# Reshaping a minibinder for a mycobacterial STAS domain protein

Our target is a STAS domain-containing protein from Mycobacterium.

Target sequence: MTALPDTYARFERCEPRNRYLIDCGAAQLHVHARGTATVLRLEGDIDVSNANLIGQAIRRFCRLNAPLILDVSHLDFLGVAGLRMLLTLNQEIRHADLHCSVVGGAALRHLTRVFIDHGLPIVDSVSEAMAAVDDRITARRLARSGALHQREPQREKPYAAIETITTLSALG

Starting minibinder: SIVQEILRDQLKAAEAALRLLREEVKKNPKGSPERKASLFSQIEEIKKQVEEAGEPDEELLEDLTEQLNNIRIQIILLGN

Co-folded model of the target and the binder:
Amino acid sequence: MTALPDTYARFERCEPRNRYLIDCGAAQLHVHARGTATVLRLEGDIDVSNANLIGQAIRRFCRLNAPLILDVSHLDFLGVAGLRMLLTLNQEIRHADLHCSVVGGAALRHLTRVFIDHGLPIVDSVSEAMAAVDDRITARRLARSGALHQREPQREKPYAAIETITTLSALG
Amino acid sequence: SIVQEILRDQLKAAEAALRLLREEVKKNPKGSPERKASLFSQIEEIKKQVEEAGEPDEELLEDLTEQLNNIRIQIILLGN
């Protein structure tokens, strides 16, 4: 019986468990799970040459039916085609009833200073994006539990009730 | 307690998800043998965590959810 070599004992875990890389031409897309959300981080340059490729790559992860965090804070360059891709993705994610947060950076800010009414759900950090995800999950759990459908016993009605039940059922 | 029953149900759901994920990896025609072997190893590691959990808490289930979602991401990537 022979002892295993030290190199065997130092077998390291691969990067695939924590972060996964998709090559998108002049840009790289890094993907990992964080809690219930999927973090999609873009690095490098996004322009007309790769915007469609990147958009299609991100759309694959909509199959997870999980909140998406689009982190564009590490981009070196973002052209108008890239902004259009982000706007289109945001619309699609919202139509699929999924949460989207966009972690902004200098490249995005250069464009949004010109395109003011963009409608992107921009936050300043992944931590802020995670907080928004947590808030949405809490709100959806409350709505699904039906906790609001029986609010009449919990309401104080010292006078005739004129409150709409629908409005109260929406509150937690 | 009701809270503990919910946590146990979620742990059972994680076990079921692991079985489904293992089948998805097995059936995937595009994954390299090395990438599939890594995924099977990761799935088995998570399965051991679930089997050894005893009474689950919310922190364990949050960690399991993240690990399962990392497996799902890697399965999506097998198709590339």

All the structures and outcomes we discuss come from computation, and none has been measured in a laboratory.

## Helix 3 against the target's Gly35 loop and Arg60 helix

Our first step is N69W, on the binder's third helix, where Asn69 hydrogen-bonds to the backbone of target Gly35. The variant ranks about level with the start, which remains our working design. The binder shifts, and the tryptophan lies against target Thr36, Ala66, Thr164 and Leu168, while binder Ala17 and Leu20 reach the target's C-terminal end. The added packing may simply offset the lost hydrogen bond.

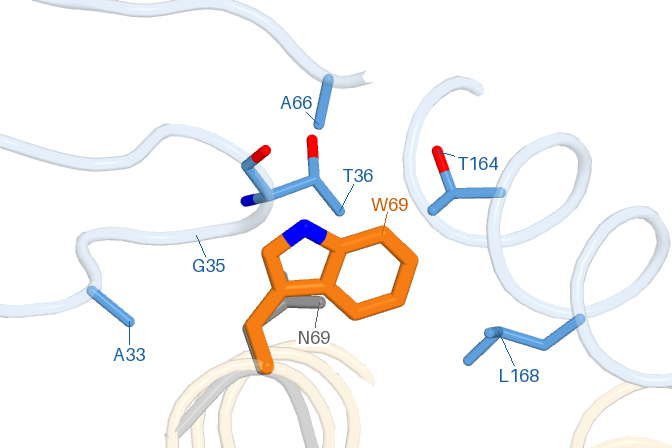
N69W, with the old side chain in gray, the new one in orange, and target residues including Gly35, Thr36 and Ala66 in blue. Each close-up shows one of several predicted models, with close polar atoms joined by dashes; the description keeps to bonds found in a majority of the models.

Now move one turn back along the helix for E66K. Binder Glu66 rests against target Ala33, Arg34 and Gly35, and hydrogen-bonds to the Gly35 backbone. This mutation ranks far worse, and we discard it. The prediction gives no reliable placement for the binder, so we have no new contacts to read. Lysine's side chain cannot accept a hydrogen bond, and its positive charge is probably unwelcome beside Arg34.

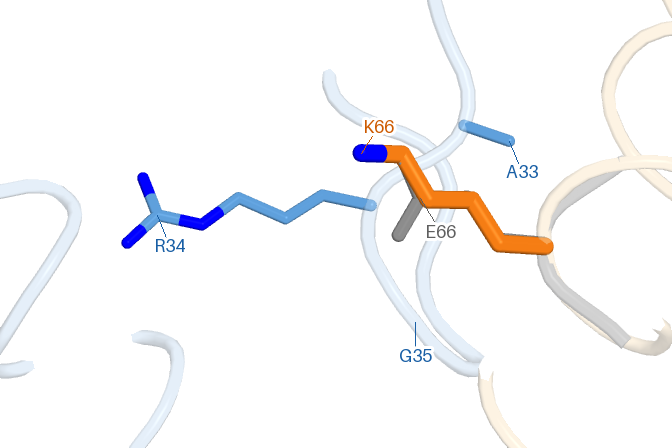
E66K laid onto the earlier pose, beside target Ala33, Arg34 and Gly35.

Further along helix 3 we try I76W. Binder Ile76 nestles among target Arg60, Phe61 and Leu64, and its backbone hydrogen-bonds to Arg60. The variant comes out far behind in the prediction, so isoleucine stays. Again the binder's position is uncertain. A reasonable guess is that this patch has room for a compact hydrophobic group and cannot accommodate a rigid double ring.

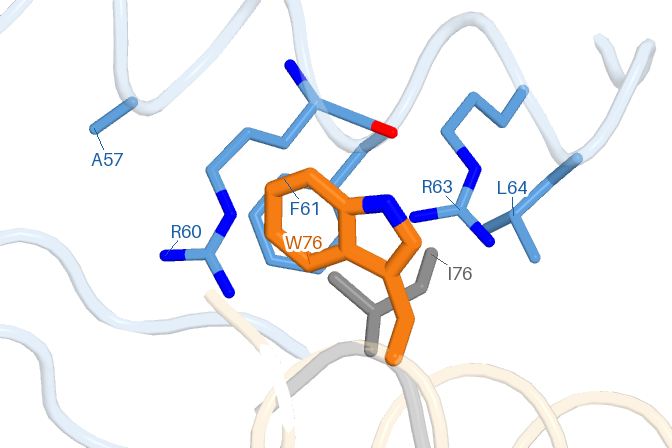
I76W laid onto the earlier pose, with target Arg60, Phe61, Arg63 and Leu64.

With N69R we return to the asparagine that bonds to the backbone of target Gly35. The result ranks far worse than the working design. No trustworthy complex emerges, which leaves us to infer the cause. Since tryptophan is tolerated here, bulk alone seems an unlikely culprit. Placing a positive charge near target Ala33 and Leu64, both nonpolar, may be the greater problem.

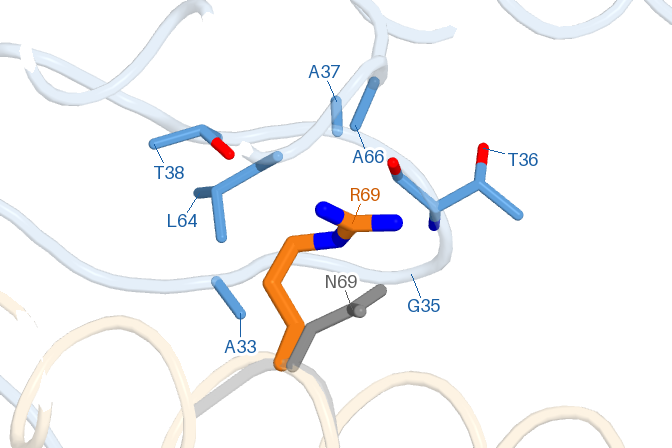
N69R laid onto the earlier pose, among target Ala33, Gly35, Thr36, Thr38 and Leu64.

What about E66Q? It keeps the shape of the glutamate lying along target Ala33 to Gly35 and removes its charge. In the prediction it falls far behind, and we keep Glu66. There is no dependable pose to inspect. Still, glutamine can also accept a hydrogen bond, so the result suggests that the negative charge itself matters here.

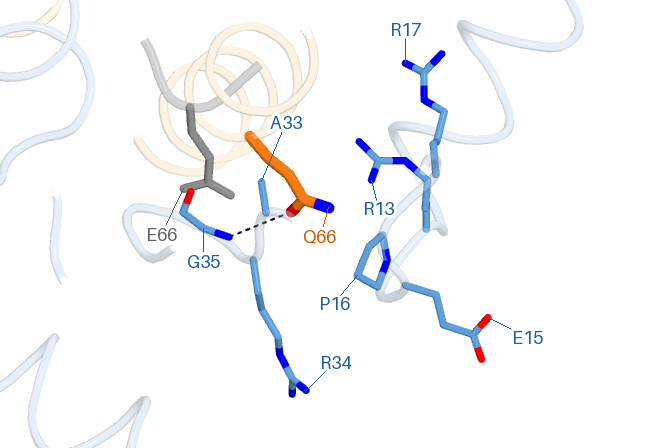
E66Q, with target residues including Glu15, Ala33, Arg34 and Gly35.

The next step, N69H, puts a small polar ring in place of Asn69, whose partner is still the backbone of target Gly35. This ranks far better and becomes the working design. In a shifted pose, His69 fits against target Ala33, Thr36 and Leu64 and hydrogen-bonds to Thr38. Its neighbors adjust too. Binder Asn70 moves its hydrogen bond from the backbone of target Ala33 to Tyr20, binder Ile73 gains target Thr38, and binder Arg72 leaves target Leu64.

Why might histidine suit this spot? The surface mixes nonpolar groups with threonine hydroxyls, and a compact, mostly neutral ring can serve both. Tryptophan offers packing without the Thr38 bond, while arginine is longer and charged.

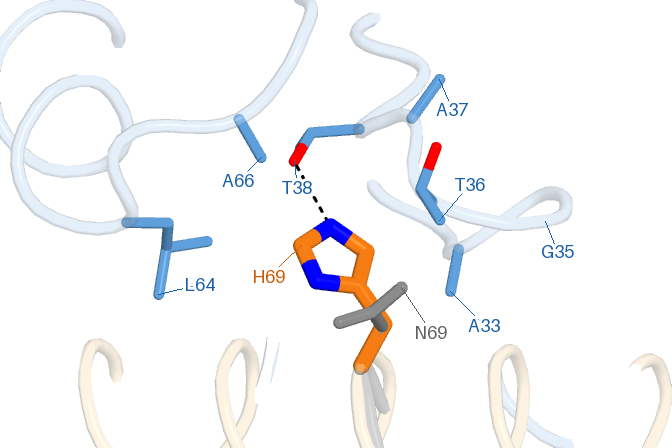
N69H, with the old binder laid onto the new pose, near target Ala33, Thr36, Thr38 and Leu64.

## Helix 1 and the binder's C-terminus

Carrying His69 forward, we turn to A13D on helix 1, where the alanine only grazes target Ala161. The ranking hardly moves, and the mutation is left out. Aspartate merely brushes target Thr164 and Ile165. Elsewhere, binder Gln10 meets target Leu168 and binder Arg72 meets target Ile162, while binder Asn80 loses its bond to target Arg60. Position 13 seems too loosely engaged for the swap to count.

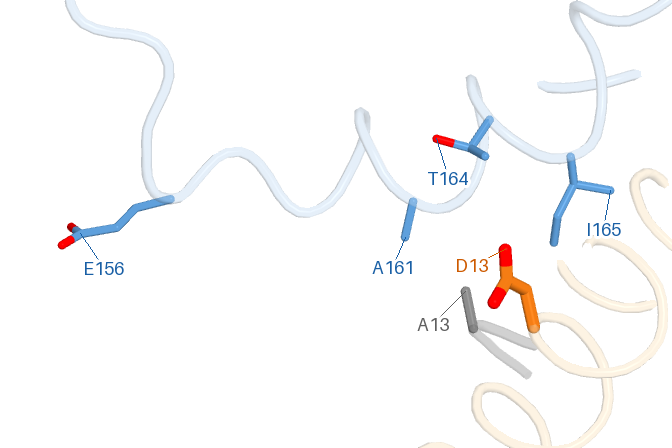
A13D, with target Glu156, Ala161, Thr164 and Ile165.

At the tip of the binder's chain, N80H replaces an asparagine that hydrogen-bonds to target Arg60. The two designs come out roughly even, so Asn80 stays. Histidine preserves the bond and also leans on Arg60. As the pose shifts, binder His69 reaches target Ala37, and binder Arg72 touches target Leu64 and bonds to its backbone. Notice that these extra contacts bring no clear predicted gain.

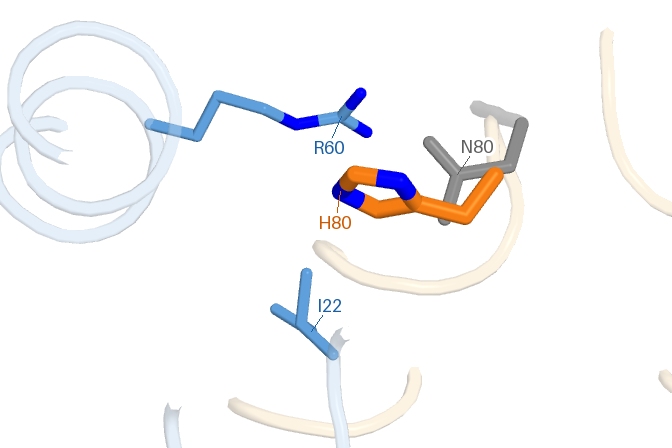
N80H, with the old binder laid onto the new pose, beside target Ile22 and Arg60.

## The middle of helix 3 and the target's strands

Our next mutation is H69V. The histidine it replaces touches target Ala33, Thr36 and Leu64 and bonds to Thr38. Valine ranks worse, and we hold on to His69. Of those partners, valine retains only Ala33, although the binder shifts and its Arg72 engages target Leu64. A short nonpolar side chain apparently lacks both the reach and the hydrogen-bonding group that make histidine useful.

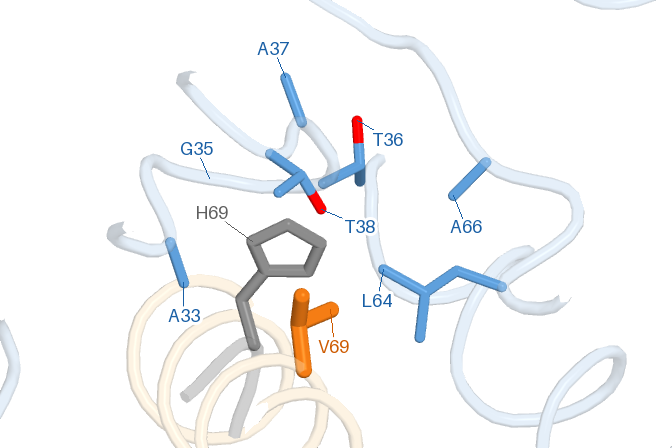
H69V, surrounded by target residues including Ala33, Thr36, Thr38 and Leu64.

One residue along comes N70D. Binder Asn70 now touches target Asn18 and Tyr20, with a hydrogen bond to the tyrosine. The variant comes out ahead in the prediction, making N69H+N70D our working design. Asp70 keeps the packing and the bond with Tyr20 but no longer touches Asn18, and binder His69 adds target Ala37. The contacts change little, so the explanation may be chemical: a charged carboxylate generally accepts a hydrogen bond from a tyrosine hydroxyl more readily than an amide does.

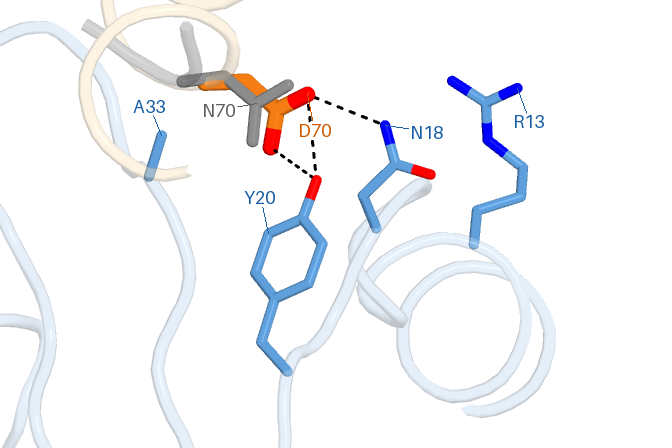
N70D, with target Arg13, Asn18, Tyr20 and Ala33.

On that background we try E66M. The glutamate currently lies against target Ala33 and Arg34 and bonds to the Gly35 backbone. Methionine ranks worse and is set aside. The binder moves, leaving Met66 with Ala33 alone. Methionine has a similar reach, so the likely cost is the missing carboxylate and its hold on the loop.

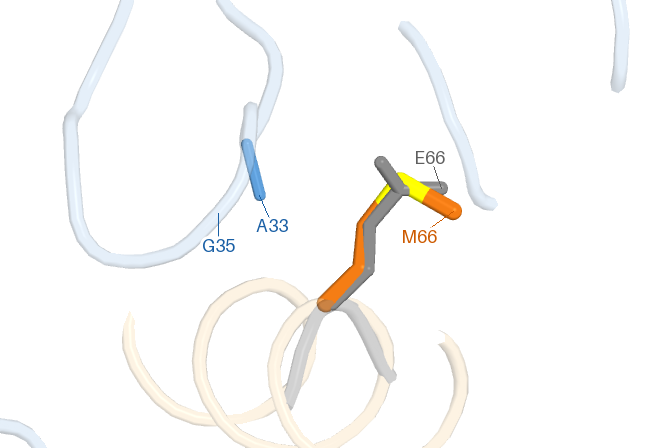
E66M, with the old binder laid onto the new pose, next to target Ala33 and Gly35.

## Helices 1 and 2

R22E reverses a charge on helix 1, where binder Arg22 has no lasting contact with the target. The prediction shows essentially a tie, and the working design is unchanged. Glutamate finds no regular partner either, which probably explains why either charge is tolerated.

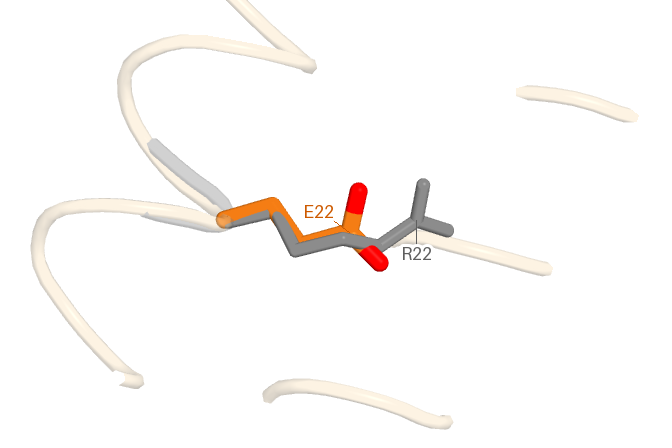
R22E, with the old binder laid onto the new pose and no target residue near enough to draw.

On helix 2, E44M replaces a glutamate that likewise lacks a consistent target partner. It ranks about the same, so we do not carry it forward. Methionine also stays unengaged, but the pose shifts. Binder Asp9 forms salt bridges with target Arg141 and Arg144, as does binder Glu23 with target Arg63. Meanwhile binder His69 loses target Leu64, and binder Leu77 loses target Phe61. These changes may cancel, though the contacts do not explain how this mutation produces them.

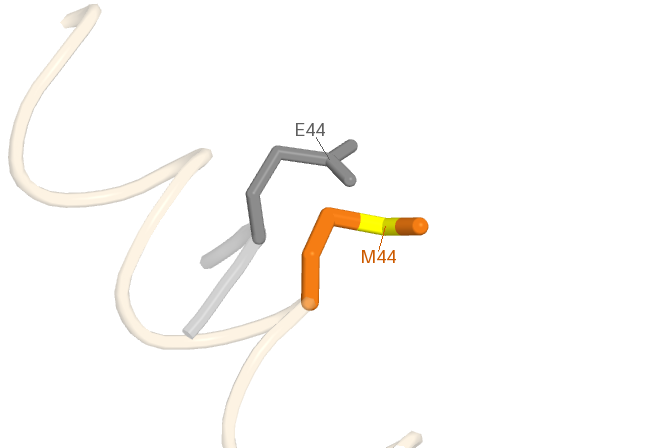
E44M, with the old binder laid onto the new pose and no target residue within drawing range.

## The flanks of the helix 3 interface

Back on helix 3, E66P replaces the glutamate that meets target Ala33 and Arg34 and bonds to Gly35. Proline comes out behind, and Glu66 remains. In the shifted pose it only skims target Glu15, Ala33 and Gly35. Binder Thr65 picks up Gly35, and binder Arg72 bonds to the backbone of target Leu64, without making up the difference. Proline may disturb the helix, but the simplest reading is the loss common to all four replacements here, the carboxylate.

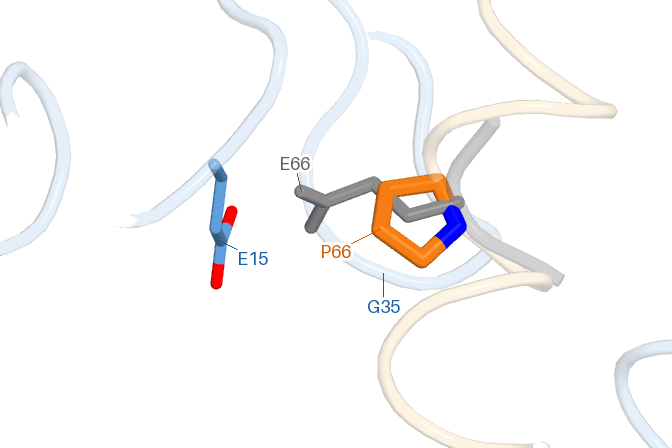
E66P, with the old binder laid onto the new pose, near target Glu15 and Gly35.

Toward the other end of the helix we make L77T. Binder Leu77 sits on a hydrophobic patch formed by target Tyr20, Ile22 and Phe61. This step ranks worse, so we keep leucine. The binder shifts, and threonine reaches only Phe61. Being shorter and more polar, it probably leaves much of the patch uncovered.

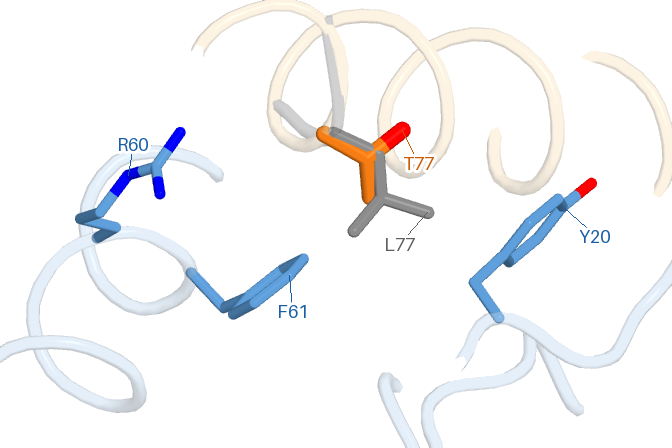
L77T, with the old binder laid onto the new pose, beside target Tyr20, Arg60 and Phe61.

## The interface as a whole

The best design overall is N69H+N70D. It ranks far better than the start, and its interface is predicted with confidence.

Final sequence: SIVQEILRDQLKAAEAALRLLREEVKKNPKGSPERKASLFSQIEEIKKQVEEAGEPDEELLEDLTEQLHDIRIQIILLGN

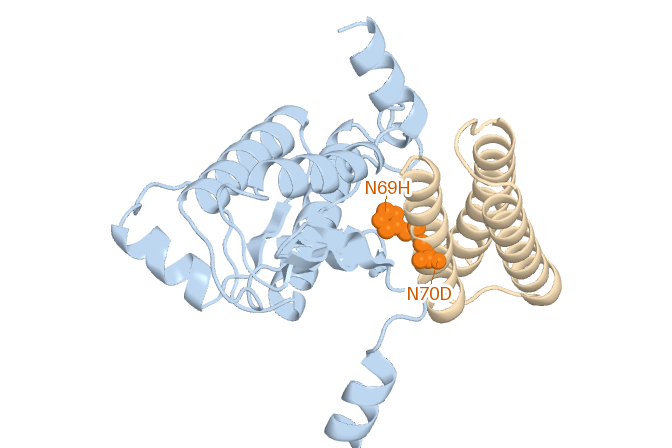
The whole final complex, with the target in pale blue, the binder in pale orange, and the side chains changed by N69H+N70D as orange spheres.

So what does this target want? The predictions favor a single helix, here helix 3, carrying well-placed polar groups beside a hydrophobic ridge. At binder position 66 they favor glutamate, bonded to the backbone of target Gly35, with neighboring Thr65 resting on target Thr36. At 69 they favor histidine, which combines packing with a bond to target Thr38. At 70 they prefer aspartate to asparagine, joining binder Gln74 in hydrogen-bonding to target Tyr20.

The ridge consists of binder Ile73, Ile76 and Leu77, which together cover target Tyr20, Ile22, Val31, Phe61 and Leu64. Medium-sized aliphatic side chains appear to suit it, although the roles of Ile73, like those of Thr65 and Gln74, rest on modelled contacts alone.

The predictions argue against removing the acid at 66, placing arginine or valine at 69, enlarging 76 to tryptophan, or shortening 77 to threonine. The swaps tried at 13, 22, 44 and 80 make little difference, even when new contacts appear. The predicted gains come from matching side-chain chemistry to the target at the center of the interface.